# Antibody Fv variants against a CdiI immunity protein

The target is a CdiI immunity protein domain-containing protein from Streptomycetaceae.

Target sequence: MRGCDVPYHLRFFFEYGVDHTPLWPGPPAAPDVDSPYGSPCELERLPISPAIRAELERLCAWYQSSLDWDYPPDPSPWPAEQWELFGQQADAVLETLRHELGDGWVVMDLRKPS

Starting Fv, with its heavy (HC) and light (LC) chains each numbered sequentially: VH: QVQLQESGPGLVKPSETLSLTCTVSGFSVKYFLKHWVRQAPGKGLEWLGVINGSGKTAYNTPFTSRLTISVDTSKNQFSLKLSSVTAADTAVYYCARSFQFALEHWGQGTLVTVSS VL: EIVLTQSPDFQSVTPKEKVTITCRASQSVSDELHWYQQKPDQSPKLLIKHASELESGIPSRFSGSGSGTDFTLTINSLEAEDAATYYCQQSYTKRSTFGQGTKLEIK

Predicted starting complex, target first:
Amino acid sequence: MRGCDVPYHLRFFFEYGVDHTPLWPGPPAAPDVDSPYGSPCELERLPISPAIRAELERLCAWYQSSLDWDYPPDPSPWPAEQWELFGQQADAVLETLRHELGDGWVVMDLRKPS
Amino acid sequence: QVQLQESGPGLVKPSETLSLTCTVSGFSVKYFLKHWVRQAPGKGLEWLGVINGSGKTAYNTPFTSRLTISVDTSKNQFSLKLSSVTAADTAVYYCARSFQFALEHWGQGTLVTVSS
Amino acid sequence: EIVLTQSPDFQSVTPKEKVTITCRASQSVSDELHWYQQKPDQSPKLLIKHASELESGIPSRFSGSGSGTDFTLTINSLEAEDAATYYCQQSYTKRSTFGQGTKLEIK
């Protein structure tokens, strides 16, 4: 553990078309995290448990269903209750993620409120 | 670094199918939303459609019967086919990748002329 | 379909002037409005995303404002290289649309 070092930053948000990770590098980014041109962080490169990795992947895949791919520009097929449930589960995983990563990391919640 | 490059025939005969390919590097076409946009000479930008990595698409309404966008993950490419073309389909065609729905990365564009 | 109407269609401008371009949406697009610059024979370049967020690498003389139906792109001190056509684009719906464009030329 580096004592006085500045913690690495991750940005937390979901992106349509990115169904495997909601984590994005910095700044400042960990040395083995993905490139500065906006590629997301591969979860297997982060010091997190397989359980958290699976939950993050599940939420990313689930988020993709909030876009009606078969008939845009329809309203999202998710009712308000589903957005609320998704948000609650995303909040829970973010809390556990922050705990697992510890003091060397800051996870910035950049999800849009609506 | 993210790069996109359009390729395909520059001349297509009326009633035939216009076919273009976008070759990408710096990311996998499995991910992100990928778009086609065109611009007729002297005219504005016209959004054509979008595709995700699993092949799901959305098309601009006037093109739903003529336009097919597809993805080939093994070649890291995505493609456009526009059937039954007329002179009105003469345009520069761009491929692009969005991030948070803004079109951050664009190809250089390729002119396709529809003429007998 | 959401129609974006830009004003003006064309403007002759003098360097160092403040230039304002507007985009009006036929219905609310919240903050899902983006601005692009296109110089002759070049691809469009993203300037402003989500109404007011300056894209990385874009000069600070560019700014955006607005929400809902009325949006503004401002160039606070025009440079000669800013002569270009400017487009707004909404992404509030998955079937995105562009405005018709505003051409700026140097006097």

Every structure here, and every verdict on whether a change helps, harms or maintains binding, is computed rather than measured.

## The heavy-chain loops around target W69 and H20

Trial 1 makes the replacement HC N52P in CDR-H2, where the asparagine rests against target W69. With proline, the predicted affinity for the target falls, so the starting design remains the baseline, the best design so far. HC P52 still meets target W69, but LC R95 loses target P72. Proline restricts the backbone and lacks asparagine's hydrogen-bonding groups, either of which may unsettle the loop.

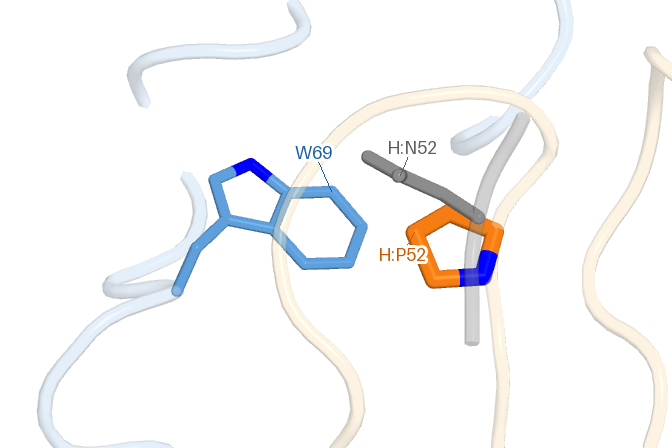
HC N52P beside target W69, with the old side chain in gray, the new one in orange and the target in blue. In every panel, a dashed line is a polar contact in that particular model; only those that persist from model to model count as bonds in the text.

Trial 2 combines HC Y31E in CDR-H1 with HC F101Y in CDR-H3. The original rings touch target H20 and Y16, respectively. Engineered into the baseline, the pair is predicted to loosen binding greatly and is dropped. The model cannot place this variant reliably on the target, so no contacts explain the loss, and neither replacement can be blamed alone.

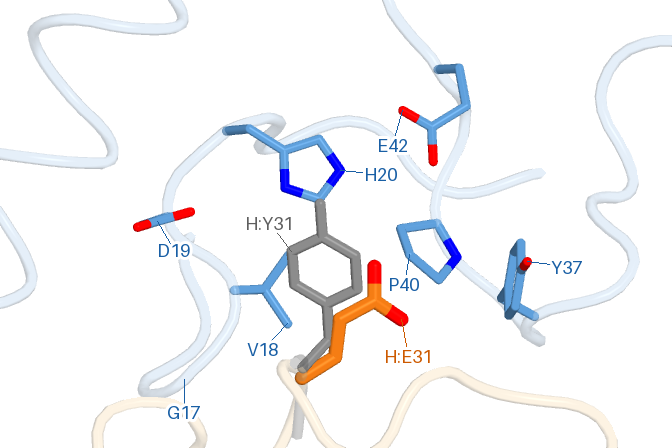
HC Y31E, shown with target residues including V18, D19, H20 and E42.

Trial 3 is HC Y31F, which removes the hydroxyl from the ring lying against target H20. Relative to the baseline, it is expected to bind about the same, and tyrosine stays. Phenylalanine keeps target H20 and adds V18, while LC H50 reaches target K112. The hydroxyl appears to contribute little.

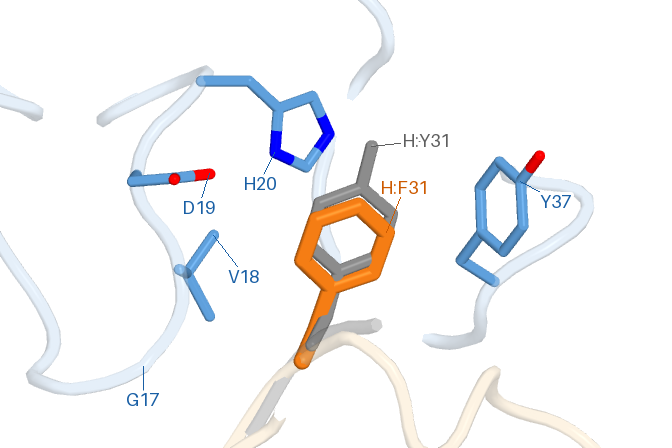
HC Y31F near target V18, H20 and Y37.

Trial 4 tests HC N52K, exchanging the short amide beside target W69 for a long, positively charged side chain. With lysine, the modelled affinity falls, and the baseline stands. The contact with target W69 survives, HC A58 joins it, and LC T93 meets target D74. These additions do not explain the decline, though lysine may fit this spot less neatly than asparagine.

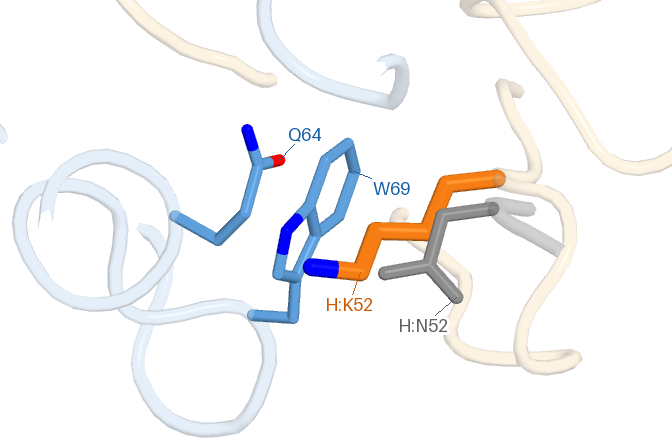
HC N52K with target Q64 and W69.

## CDR-H1, CDR-H3 and the patch around target W24

Trial 5 pairs HC L33F with HC F99V. The leucine bridges target Y16 and W69, and the phenylalanine covers target F13, E15 and W24. Built into the baseline, these replacements weaken predicted binding and are not kept.

HC F33 adds target L67, while the smaller HC V99 gives up target E15. A few contacts appear elsewhere, but HC F32 loses its backbone hydrogen bond to target G17, and LC R95 leaves target P72. Moving bulk from one loop to another may shift how the antibody sits, although the two effects cannot be separated.

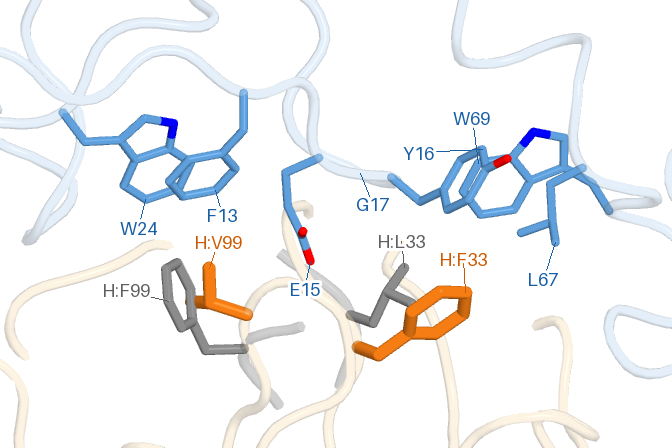
HC L33F and HC F99V among target F13, E15, Y16, W24, L67 and W69.

Trial 6 introduces HC K30N at a residue that only grazes target G17. Compared with the baseline, the variant is predicted to bind about equally well, so lysine remains. Asparagine makes the same glancing contact, suggesting that neither length nor positive charge matters much at this edge.

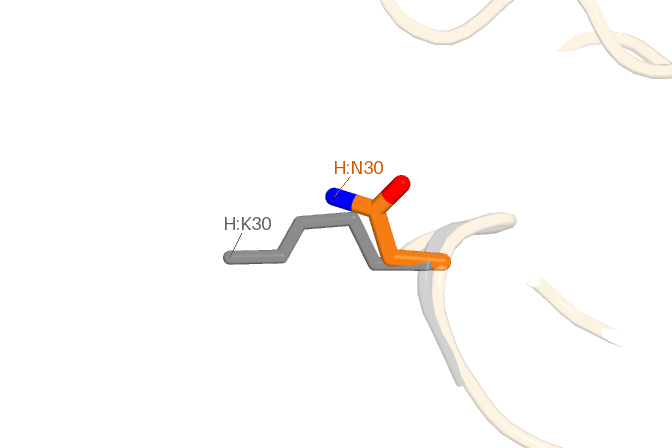
HC K30N, with no target residue near enough to be drawn.

Trial 7 is HC F32L. The phenylalanine lies against target V18, W24 and P40, and its backbone hydrogen-bonds to that of target G17. With leucine, the computed affinity falls sharply, and the replacement is discarded.

Leucine retains target V18 and W24 and picks up E15, but loses P40 and the G17 bond. Nearby, HC F27 meets target G38, and HC Y31 reaches target P40 and E42. A flat phenyl ring probably fills this hydrophobic patch and positions the backbone in a way that branched leucine cannot.

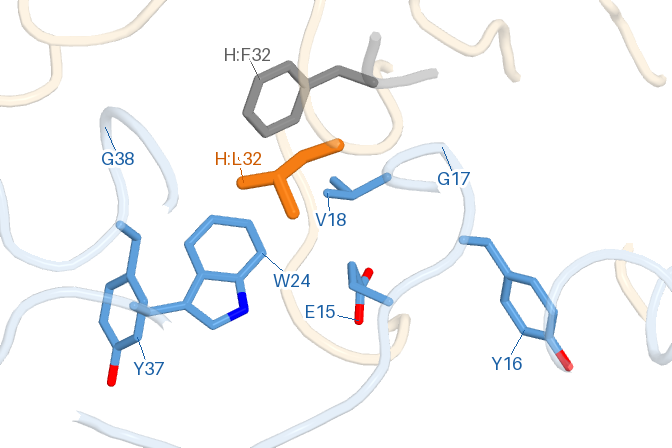
HC F32L facing target E15, G17, V18 and W24.

## CDR-H2 and CDR-H1, with CDR-L3 beside target P72

Trial 8 places HC N52T at the asparagine's contact with target W69. Introduced into the baseline, it loosens modelled binding and is set aside. Threonine also touches target W69, but HC F99 separates from target W24. Proline, lysine and threonine all keep the local contact yet fare worse, so asparagine's particular shape or polarity seems to matter.

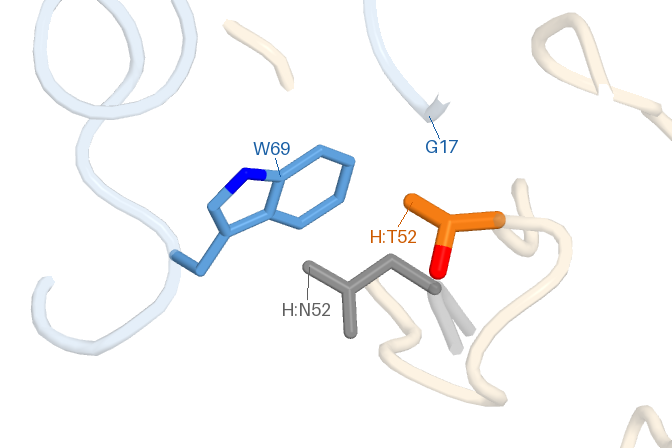
HC N52T with target G17 and W69.

Trial 9 makes HC Y31P, removing the aromatic ring from target H20. Relative to the baseline, the variant is expected to bind worse and is not adopted. Proline touches target V18 instead. LC Y92 gains target D74, while LC R95 loses target P72. The cost may come from proline's constraint on the backbone immediately before HC F32.

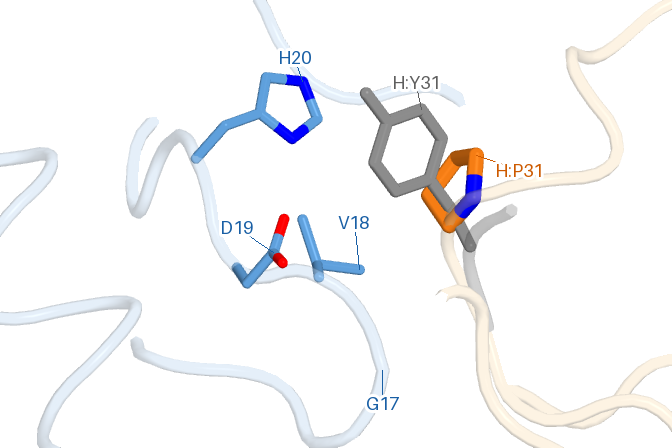
HC Y31P alongside target G17, V18, D19 and H20.

Trial 10 joins HC Y31D to LC R95L in CDR-L3. The tyrosine contacts target H20, and the arginine contacts target P72. With both replacements, the predicted affinity rises, and this variant becomes the baseline.

HC D31 sits against target V18, LC L95 spans target P72 and P73, and HC A58 gains target W69. Leucine plausibly suits the nonpolar proline rings better than a charged arginine does. Neither replacement is tested alone, however, so the gain belongs to the pair.

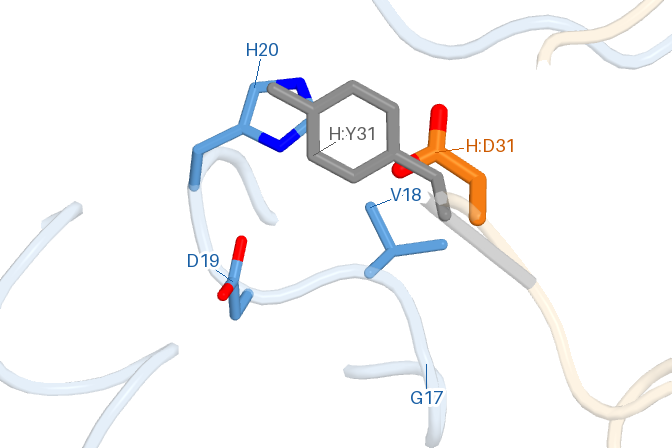
HC Y31D next to target G17, V18, D19 and H20.

Trial 11 enlarges two side chains through HC F32W and HC V50L. In the new baseline, the phenylalanine touches target E15, V18 and W24 and bonds to the G17 backbone, while the CDR-H2 valine touches target W69. Engineered in together, the replacements greatly weaken predicted binding, and neither is retained.

HC W32 keeps the backbone bond but trades target E15 for G38, and HC L50 stays on target W69. Contacts disappear between HC A58 and target W69, HC F99 and target E15, and LC Y92 and target P75. Extra bulk at either site may push neighboring loops out of place.

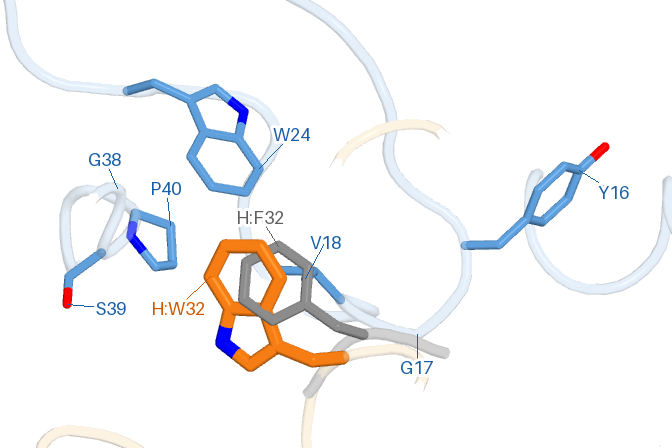
HC F32W amid target G17, V18, W24, G38 and P40.

## CDR-L3 and the target's proline-rich loop

Trial 12 tests LC L95F, where leucine lies across target P72 and P73. Against the baseline, computed binding is about the same, so leucine stays. The ring covers both prolines, which suggests that either hydrophobic side chain serves. Elsewhere, HC D31 approaches the like-charged target E42 and a few contacts lapse, including the hydrogen bond from LC K94 to target D68, without an evident net cost.

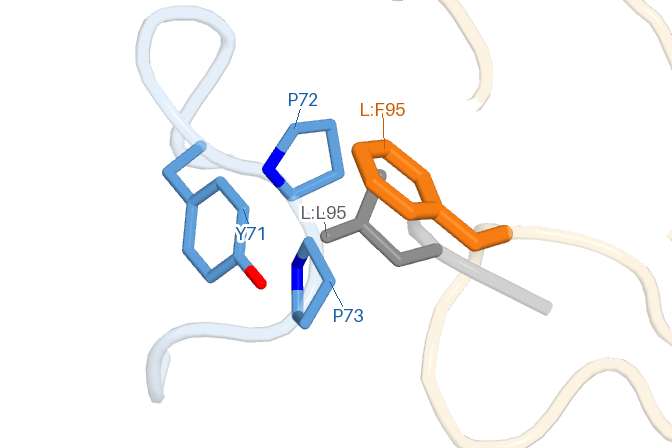
LC L95F by target Y71, P72 and P73.

Trial 13 is LC K94L. The lysine runs along target L67, W69 and P72 and hydrogen-bonds to the backbone of target D68. With leucine, the modelled affinity rises, and the replacement enters the baseline.

Leucine keeps the same nonpolar neighbors, loses the bond to target D68 and forms a backbone hydrogen bond with target P72. HC S28 also meets target Y37, and HC Q100 adds hydrogen bonds to target E15 and the F14 backbone. The likely advantage is that leucine fills a greasy site without drawing a charge away from water.

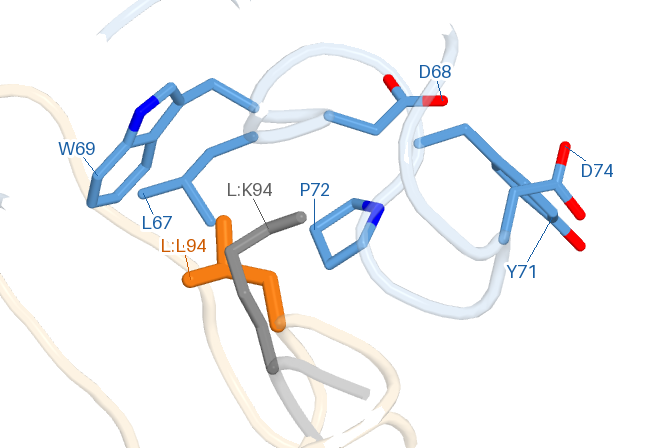
LC K94L among target L67, D68, W69 and P72.

## Around target W24, Y16 and W69

Trial 14 combines HC F32Y with HC V50F. The original phenylalanine contacts target E15, V18 and W24 and bonds to G17, while the valine rests on target W69. Added to the baseline, the pair is predicted to loosen binding and is left out.

HC Y32 preserves the backbone bond but loses target E15, and HC F50 contacts target P72 instead of W69. HC K56 gains a salt bridge to target D70, yet HC D31, L33 and A58 lose target V18, Y16 and W69, respectively. Crowding is again plausible, though its source is unresolved.

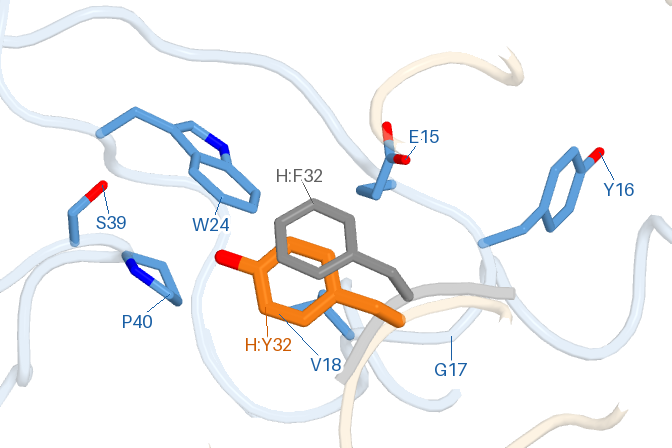
HC F32Y with target E15, G17, V18 and W24.

Trial 15 makes HC F101E, putting an acid in place of the ring that touches target Y16 and L67. Relative to the baseline, the variant is expected to bind better, and it is carried forward. Glutamate keeps only target Y16, while HC F99 gains target W24 and HC Q100 gains target F13. No salt bridge from the glutamate accounts for the improvement. Removing the ring may instead let the rest of CDR-H3 settle closer.

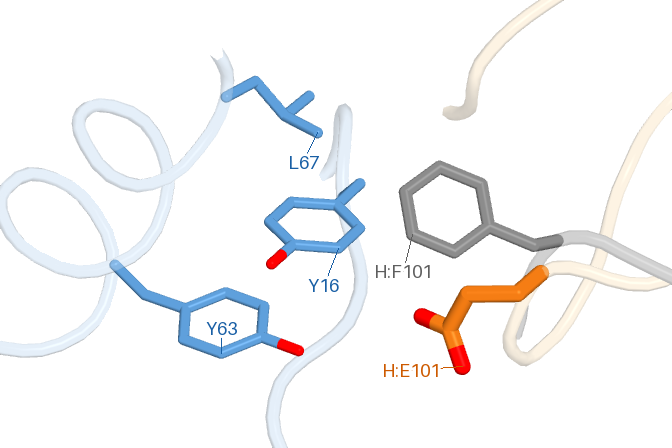
HC F101E near target Y16, Y63 and L67.

Trial 16 couples HC N52G with LC L94K. The asparagine touches target W69, and the leucine touches target L67, W69 and P72. With these replacements, the predicted affinity drops steeply, and the baseline is unchanged.

Glycine scarcely reaches target W69. Lysine keeps the backbone bond with target P72 and regains the one to D68, but loses L67. HC D31 also loses a hydrogen bond to target H20, and LC T93 leaves target D74 and P75. Earlier trials suggest that both replacements could contribute, perhaps by weakening the enclosure of target W69.

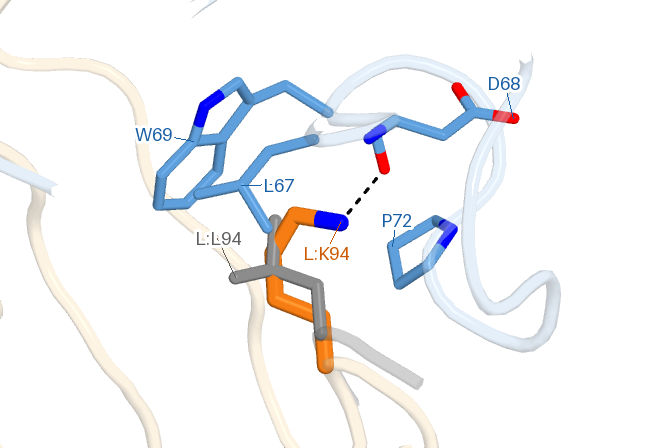
LC L94K beside target L67, D68, W69 and P72.

## The whole interface

The best design overall comes from trial 15 and carries HC Y31D, HC F101E, LC K94L and LC R95L. It is predicted to bind far better than the start, with a confidently modelled interface.

Final sequence: VH: QVQLQESGPGLVKPSETLSLTCTVSGFSVKDFLKHWVRQAPGKGLEWLGVINGSGKTAYNTPFTSRLTISVDTSKNQFSLKLSSVTAADTAVYYCARSFQEALEHWGQGTLVTVSS VL: EIVLTQSPDFQSVTPKEKVTITCRASQSVSDELHWYQQKPDQSPKLLIKHASELESGIPSRFSGSGSGTDFTLTINSLEAEDAATYYCQQSYTLLSTFGQGTKLEIK

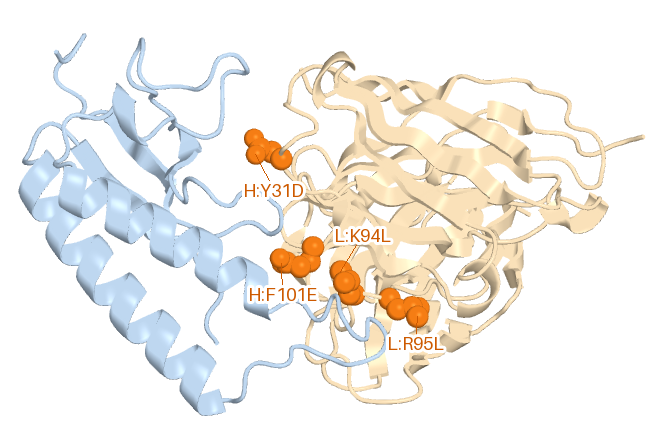
The final complex, with the target in pale blue, the binder in pale orange and side chains that differ from the start as orange spheres.

The predictions favor a binder that covers two largely nonpolar patches. Around target W24, they favor phenylalanine at HC 32, with its backbone bonded to target G17, supported by the ring of HC F99 and the hydrogen bonds of HC Q100. Glutamate is preferred over phenylalanine at HC 101. Around target W69 and the neighboring prolines, they favor asparagine at HC 52, leucine at LC 94 and a hydrophobic residue, leucine or phenylalanine, at LC 95. The best design also keeps aliphatic HC L33 and V50, and its acidic LC D31 and E32 form salt bridges with target K112.

HC 30 and 31 allow some variation. The predictions argue against proline at HC 31, leucine at HC 32, lysine at LC 94, and proline, lysine or threonine at HC 52. Enlarging HC 32 and 50 together is also disfavored, even where the larger residues still reach the target.